Client: Which surface of the bacterial thiosulfate sulfurtransferase GlpE does this minibinder cover?

Target: MRHLNPKEAYDFLQANPEAVFIDVRSEMEHMFVGHPRGSILIPWVDGPDWEINPHFVAHVRKAASVNRPIVLICRSGRRSADAGLVLENAGLSDIYNVAHGFEGDLDDTHHRNSHNGWRFDGLPWAQT

Starting binder: DEELDEDEDDEDEEKRRKERIKLYHELKKRLKILKKAKSDEERSLIREAQREKLEKYLEYIDKLD

Predicted complex (target, then binder):
């Protein structure tokens, strides 16, 4: 699995229109906080108990139906790295993780979107 | 193993779990309303009304690390 910063991941997605861009955050984050444009939502963990989605691999295979490059994004890069390892262990390849994620890392005052991340870098995103 | 500390830890963990589940269900109801909204103005009002609940829910997620 390769780790790309948000700008590198954006450039990769532009150069590879066949790639599948997957947001692995919860539905609440996707809808309330917003999402990177061009992503599809396949949660890694969601629900009231915050448990791993037992159908995650199957959903990703359906979305990537023929060995397409897979770009994974979460809030800050951790959930998407974990999800990527599970995909590799399931036999998928050509997986990319967006380092720092959509909202970026926490800063010293416990805020996000202050120094890194997809939104901080000014990359396309929406709330819908 | 079975006496004091485990019972208190289980009770505190169960209280946090119940609070997270309550918050999840409250936000889930508002998410359904958000999905049916027909204007950016309506969506903005819904998001602002739930801002504090969403922030609290996201803090629980951060603690689950």
């Amino acid at each position: 699995m390769r780790h790309l910063n948000p700008k590198e991941a954006y450039d990769f997605l532009q150069a590879n229109p066949e790639a599948v861009f997957i947001d692995v955050r919860s539905e609440m984050e996707h809808m309330f906080v917003g999402h990177p444009r061009g992503s599809i939502l396949i949660p890694w963990v969601d629900g009231p108990d915050w448990e791993i989605n037992p159908h995650f691999v199957a959903h990703v295979r359906k979305a990537a139906s023929v060995n397409r490059p897979i770009v994974l994004i979460c809030r800050s890069g951790r959930r998407s790295a974990d999800a990527g390892l599970v995909l590799e262990n399931a036999g998928l390849s050509d997986i990319y993780n967006v380092a720092h994620g959509f909202e970026g890392d926490l800063d010293d005052t416990h805020h996000r979107n202050s120094h890194n991340g997809w939104r901080f870098d000014g990359l396309p995103w929406a709330q819908t | 193993d079975e006496e004091l500390d485990e019972d208190e830890d289980d009770e505190d963990e169960e209280k946090r779990r119940k609070e997270r589940i309550k918050l999840y269900h409250e936000l889930k109801k508002r998410l359904k309303i958000l999905k049916k909204a027909k204007s950016d103005e309506e969506r903005s009002l819904i998001r602002e009304a739930q801002r504090e609940k969403l922030e609290k829910y996201l803090e629980y997620i951060d603690k689950l690390d």

Consultant: Its two helices cover an exposed helical patch on the target, around Met28, Met31 and Phe32, and neighbouring loops bearing Pro48, Trp50, Arg75 and Arg112. The structures are modelled, so take every effect on binding as a prediction.

Client: Is binding lower or higher after mutating the binder's leucine 27 to arginine?

Consultant: Predicted lower. Arginine still lies against the target's Met28, but the binder's Tyr24 loses that contact. A charge probably suits this greasy spot less than leucine does.

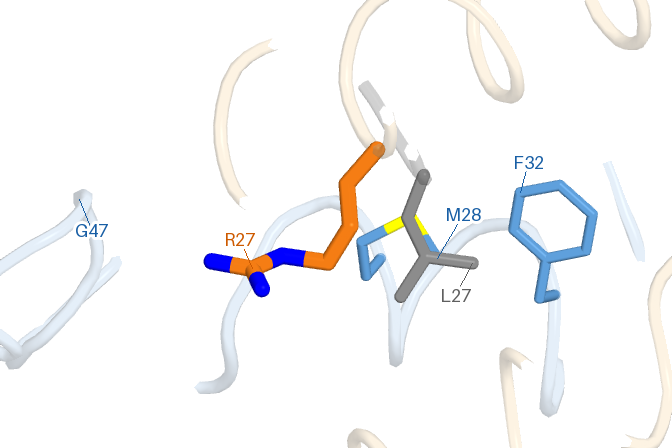
Leucine 27 to arginine near target Met28 and Phe32, with the old side chain gray, the new orange and target residues blue. These views use one predicted model apiece and draw its polar contacts as dashes; the description keeps to bonds found in a majority of the models.

Client: Estimate whether leucine 34 to asparagine improves, impairs or maintains binding.

Consultant: It likely impairs it greatly. Leucine rests on the target's Met31 and Phe32, whereas the mutant has no reliable modelled placement. I infer that a small polar amide covers these hydrophobic residues poorly.

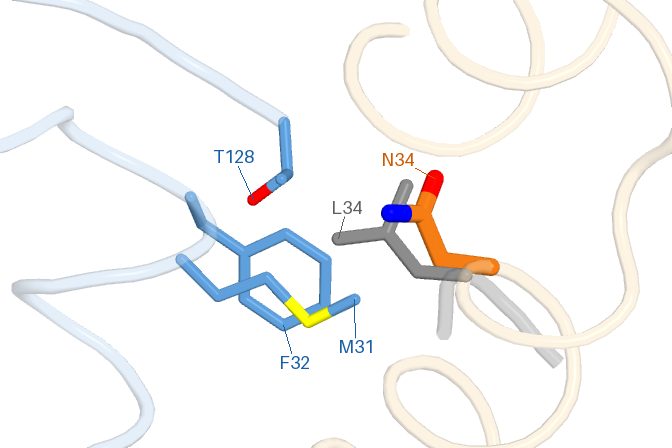
Leucine 34 to asparagine near target Met31 and Phe32.

Client: Does tyrosine 24 to histidine push affinity up or down?

Consultant: Down, by prediction. Either ring touches the target's Met28, Gly47 and Pro48, though the smaller one may cover them less well here. The binder's Arg20 also loses its hydrogen bond to the target's Pro48 backbone.

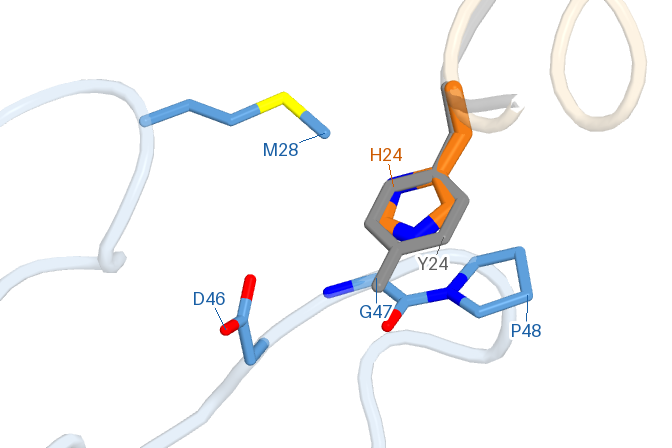
Tyrosine 24 to histidine near target Met28, Gly47 and Pro48.

Client: Does the arginine 47 to glutamate mutant bind more tightly or more loosely than the working design?

Consultant: Far more loosely, as modelled. Arginine hydrogen-bonds to the backbone of the target's Met31 and Phe32 and leans on Phe32 and Gln127. Glutamate merely grazes the target's Thr128, presumably because it is shorter and cannot donate hydrogen bonds to backbone carbonyls.

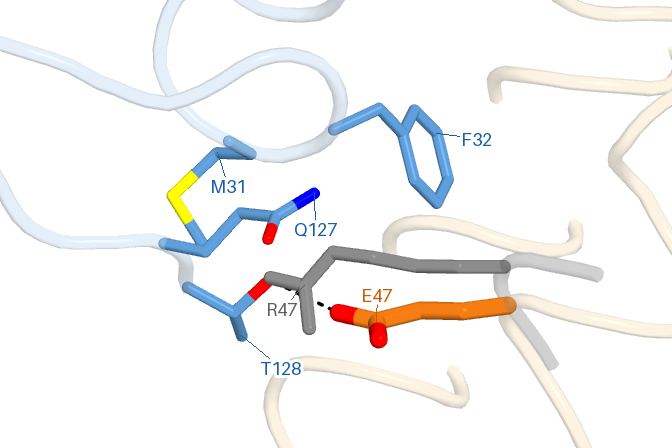
Arginine 47 to glutamate near target Met31, Phe32, Gln127 and Thr128.

Client: Together, do arginine 17 to tyrosine, lysine 35 to arginine, isoleucine 61 to phenylalanine and aspartate 62 to lysine favour or disfavour binding?

Consultant: They are predicted to disfavour it. Position 35 keeps its salt bridge to the target's Glu27, and position 61 stays on the target's Trp50. However, position 17 gives up its bridge to the target's Asp49, and position 62 those to the target's Arg75 and Arg112. Lost charge pairing is a plausible cause, but no single mutation can be blamed.

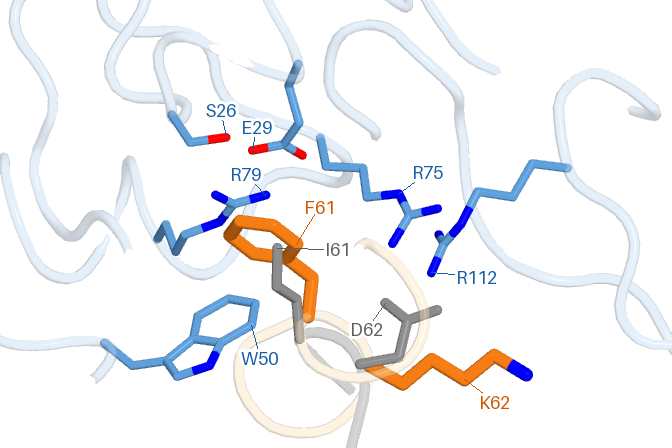
Isoleucine 61 to phenylalanine and aspartate 62 to lysine near target Trp50, Arg75 and Arg112.

Client: I'm tempted to drop leucine 31 to glutamate. Would I miss a better binder?

Consultant: No, predicted binding declines. Glutamate keeps leucine's contacts with the target's Glu27, Met31 and Phe32, but brings a like charge close to Glu27, which loses its salt bridge with the binder's Lys35. Repulsion probably contributes.

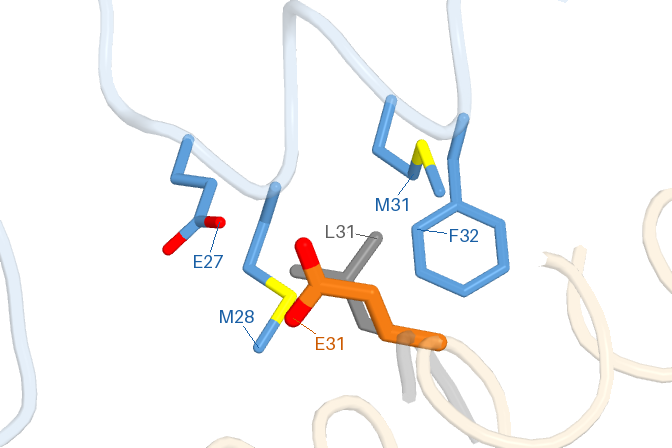
Leucine 31 to glutamate near target Glu27, Met31 and Phe32.

Client: Is binding lower or higher after leucine 27 to phenylalanine?

Consultant: Much lower, in the prediction. The ring keeps the target's Met28 and also reaches Phe32, so its contacts don't explain the drop. Since arginine also fares poorly, leucine's size and shape may matter.

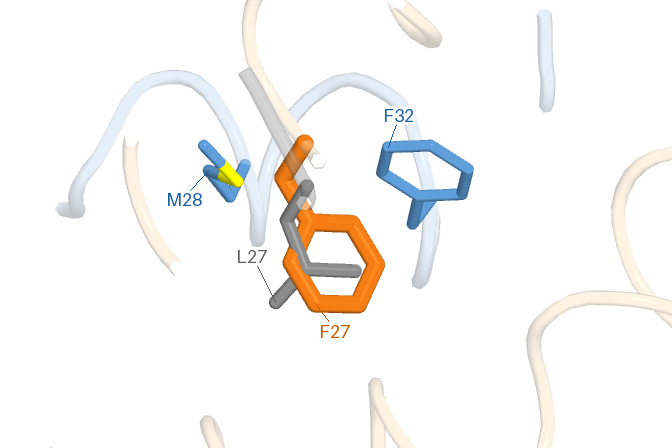
Leucine 27 to phenylalanine near target Met28 and Phe32.

Client: What is your estimate for aspartate 62 to glutamate?

Consultant: It likely maintains binding. The longer acid keeps the salt bridge to the target's Arg112 and trades the one to Arg75 for packing against Leu106, apparently an even exchange. The working design keeps aspartate.

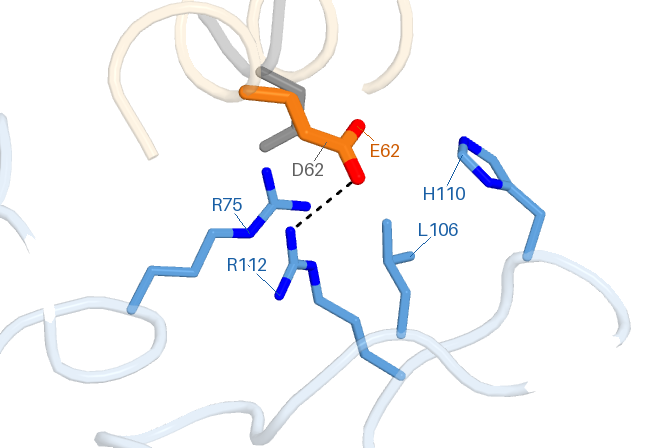
Aspartate 62 to glutamate near target Arg75, Leu106 and Arg112.

Client: Does histidine 25 to tyrosine move affinity up or down?

Consultant: Up, by prediction. Histidine only brushes the target's Pro48, while tyrosine settles against it. Aromatic faces pair well with proline rings, which may explain the gain. Tyr25 joins the working design.

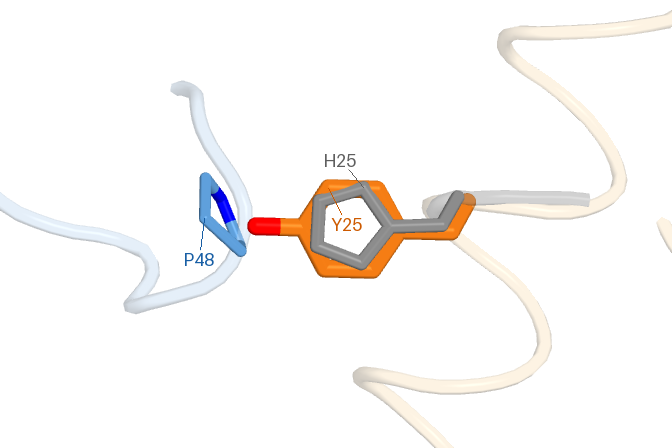
Histidine 25 to tyrosine near target Pro48.

Client: On that background, does tyrosine 24 to histidine bind more tightly or more loosely?

Consultant: Far more loosely, as modelled. Histidine holds the target's Gly47 and Pro48 but now loses Met28, and the binder's Leu34 and Arg47 lose contacts with the target's Met31. The smaller ring may unsettle the surrounding packing in this setting.

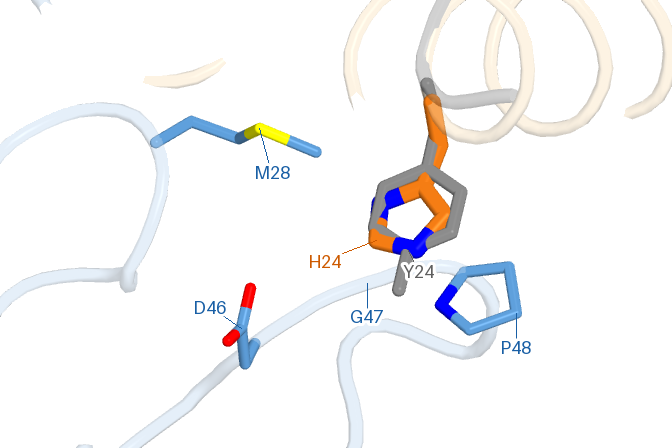
Tyrosine 24 to histidine near target Met28, Gly47 and Pro48.

Client: Does arginine 20 to histidine favour or disfavour binding?

Consultant: It is predicted to favour it. Arginine hydrogen-bonds to the target's Pro48 backbone, whereas histidine nestles against Pro48 and Trp50 and hydrogen-bonds to Trp50. The binder's Tyr57 and Tyr60 also reach that tryptophan, although its Ile21 and Tyr25 slip off the proline. A compact polar ring seems to suit this loop, and His20 is carried forward.

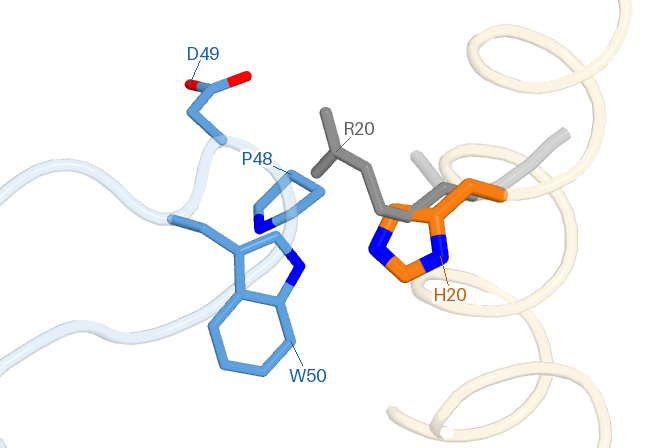
Arginine 20 to histidine near target Pro48 and Trp50.

Client: Would dropping leucine 31 to phenylalanine mean missing a better binder?

Consultant: No, predicted binding falls sharply. The ring keeps the target's Met31 and Phe32 and reaches Thr128, but leaves Glu27. The binder's Leu34 and Lys35 lose the target's Met31, and its Lys28 replaces Lys35 in bridging to the target's Glu27. I suspect the bulk displaces neighbours.

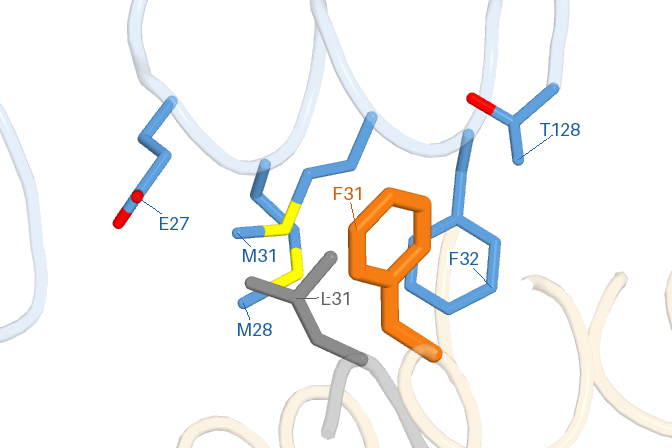
Leucine 31 to phenylalanine near target Glu27, Met31, Phe32 and Thr128.

Client: Is binding lower or higher after leucine 54 to methionine?

Consultant: Neither; it is predicted to be essentially the same. Methionine adds the target's Met28 to leucine's contact with Phe32, while the binder's Arg47 loses its hydrogen bond to Phe32. These may offset each other, and leucine stays.

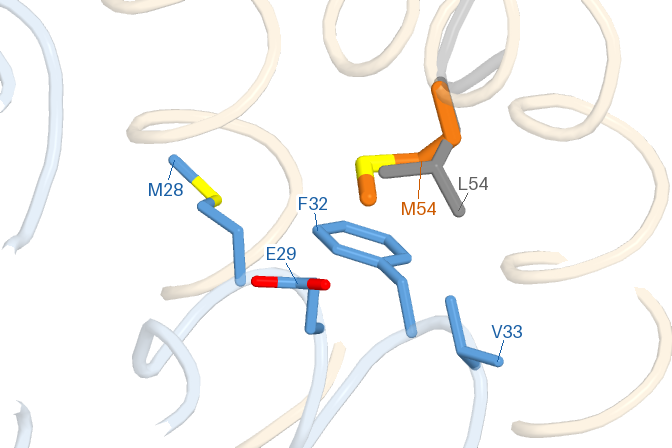
Leucine 54 to methionine near target Met28 and Phe32.

Client: Estimate the effect of arginine 47 to glutamine.

Consultant: It likely impairs binding. Glutamine hydrogen-bonds to the backbone of the target's Phe32 and Thr128, but lacks arginine's contacts with Met31 and Gln127. Being a donor may explain why it costs less than glutamate, while arginine's reach and charge still seem preferred.

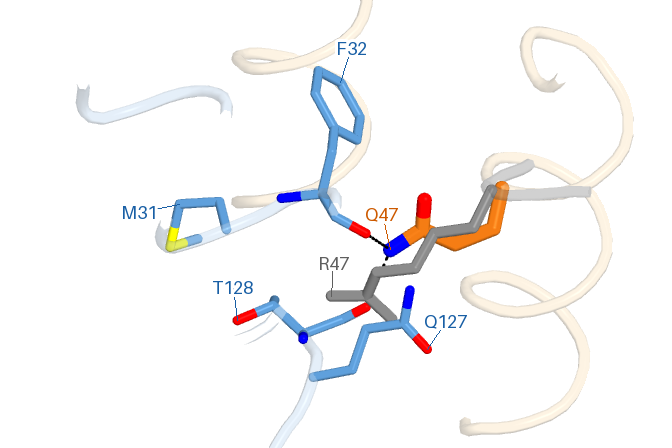
Arginine 47 to glutamine near target Met31, Phe32, Gln127 and Thr128.

Client: Do glutamate 2 to proline, tyrosine 24 to histidine, arginine 30 to proline and leucine 54 to methionine together push affinity up or down?

Consultant: Up, by prediction, and all four enter the working design. Position 2 has no lasting target contact before or after, and position 30 still only skims the target's Phe32. His24 retains the target's Met28, Gly47 and Pro48, and Met54 spans the target's Met28 and Phe32.

The contacts don't explain the gain, and no one mutation earns the credit. Alone, Met54 is neutral and His24 is harmful in earlier designs, so context appears to matter.

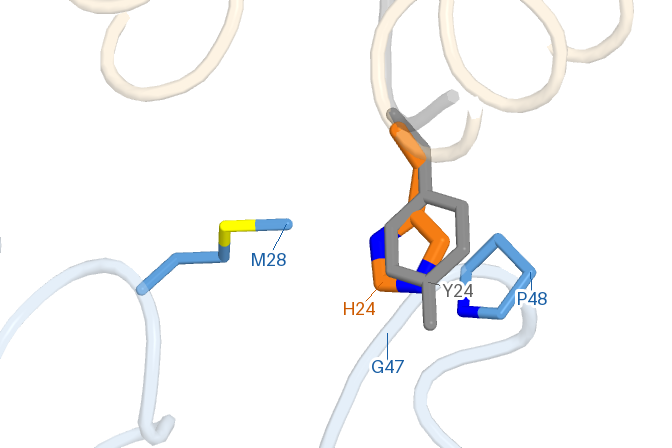
Tyrosine 24 to histidine near target Met28, Gly47 and Pro48.

Client: Does the lysine 28 to arginine mutant bind more tightly or more loosely?

Consultant: Neither; it is expected to bind about as well. Both side chains hardly meet the target's Met28 and carry the same charge, so little seems to change. Lysine stays.

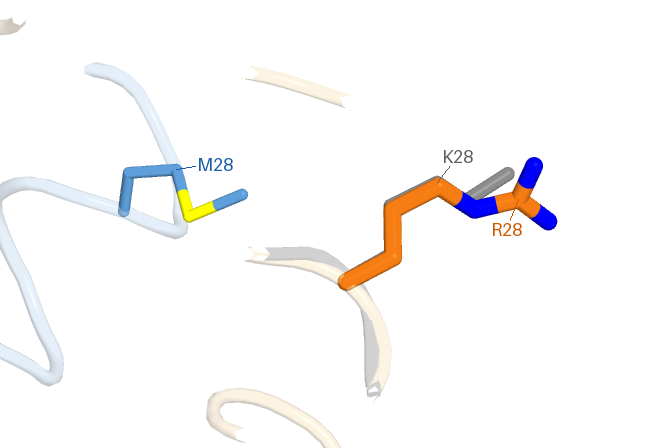
Lysine 28 to arginine near target Met28.

Client: Does the binder's leucine 27 to glutamate favour or disfavour binding?

Consultant: It is predicted to disfavour it strongly. Leucine sits on the target's Met28, but this mutant has no trustworthy bound arrangement to inspect. With arginine and phenylalanine, it suggests that the spot wants an uncharged, medium-sized side chain.

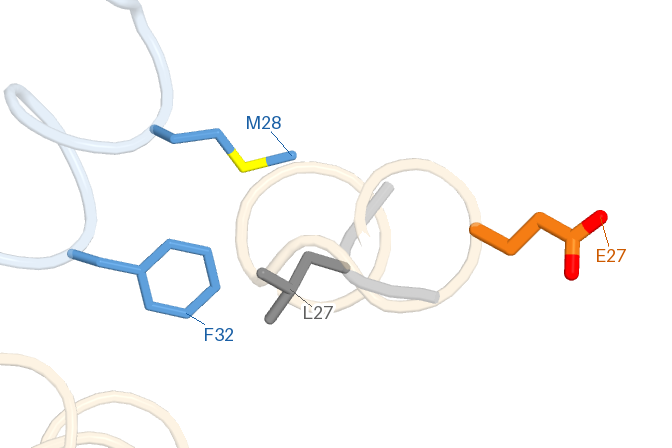
Leucine 27 to glutamate, overlaid on the earlier design's pose, near target Met28 and Phe32.

Client: I'm tempted to drop the mutant combining tyrosine 25 to leucine, leucine 31 to isoleucine, arginine 43 to isoleucine and arginine 47 to lysine. Would I miss a better binder?

Consultant: No, predicted binding declines steeply. Both isoleucines keep their predecessors' partners, but Leu25 leaves the target's Pro48, and Lys47 lacks arginine's hydrogen bond to the target's Phe32 and its packing on Gln127. The binder's His20 also lets go of the target's Trp50. Any of these could contribute.

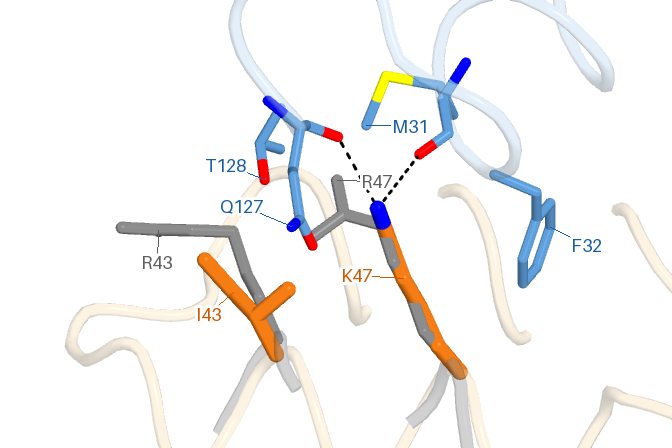
Arginine 47 to lysine and arginine 43 to isoleucine near target Met31, Phe32, Gln127 and Thr128.

Client: Is binding lower or higher after histidine 24 to arginine?

Consultant: Much lower, in the prediction. Arginine keeps the target's Gly47 and Pro48 and gains a salt bridge to Asp46, but leaves Met28. The binder's Asp65 also loses the target's Arg75. A ring seems to fit here better than a long charged chain.

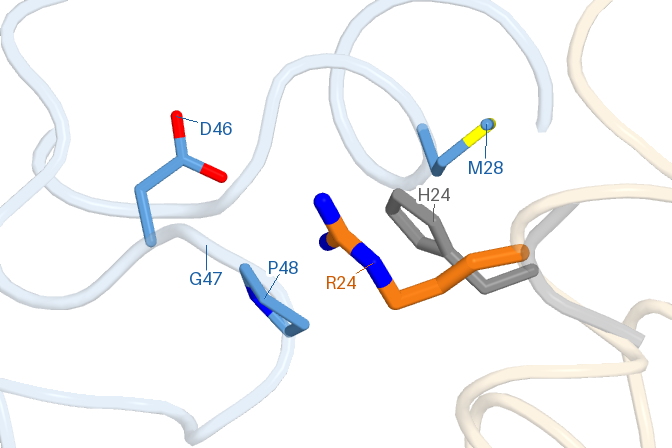
Histidine 24 to arginine near target Met28, Asp46, Gly47 and Pro48.

Client: Which design is best overall?

Consultant: The working design carrying Pro2, His20, His24, Tyr25, Pro30 and Met54. It is predicted to bind far better than the start, with a confidently modelled interface.

Final binder: DPELDEDEDDEDEEKRRKEHIKLHYELKKPLKILKKAKSDEERSLIREAQREKMEKYLEYIDKLD

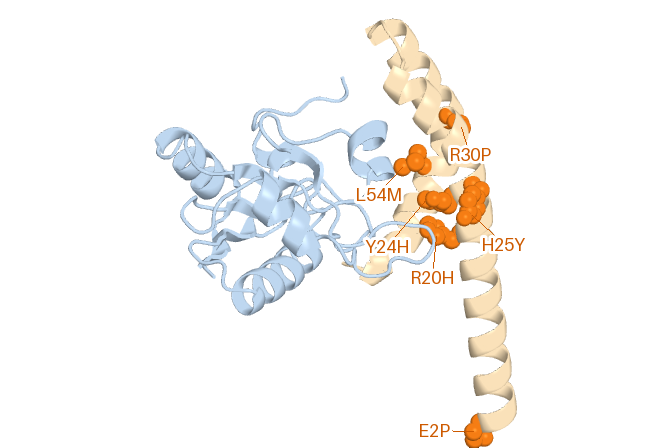
The final complex, with the target pale blue, the binder pale orange and side chains differing from the start as orange spheres.

Client: So what does this target want from a binder?

Consultant: The predictions favour leucines at binder positions 27, 31 and 34 over the target's Met28, Met31 and Phe32, with leucine or methionine at 54. Arginine is preferred at 47, where it bonds to the target's backbone.

Around the target's Pro48 and Trp50 they favour rings on the binder: histidine at 20, tyrosine at 25, and tyrosine at 24, or histidine there alongside the accompanying mutations. The final model also pairs the binder's Lys35 with the target's Glu27, and the binder's Asp62 and Asp65 with the target's Arg75 and Arg112. Either acid serves at 62.

On the binder, the predictions argue against charge or phenylalanine at 27, glutamate or phenylalanine at 31, asparagine at 34, glutamate or glutamine at 47, and arginine at 24.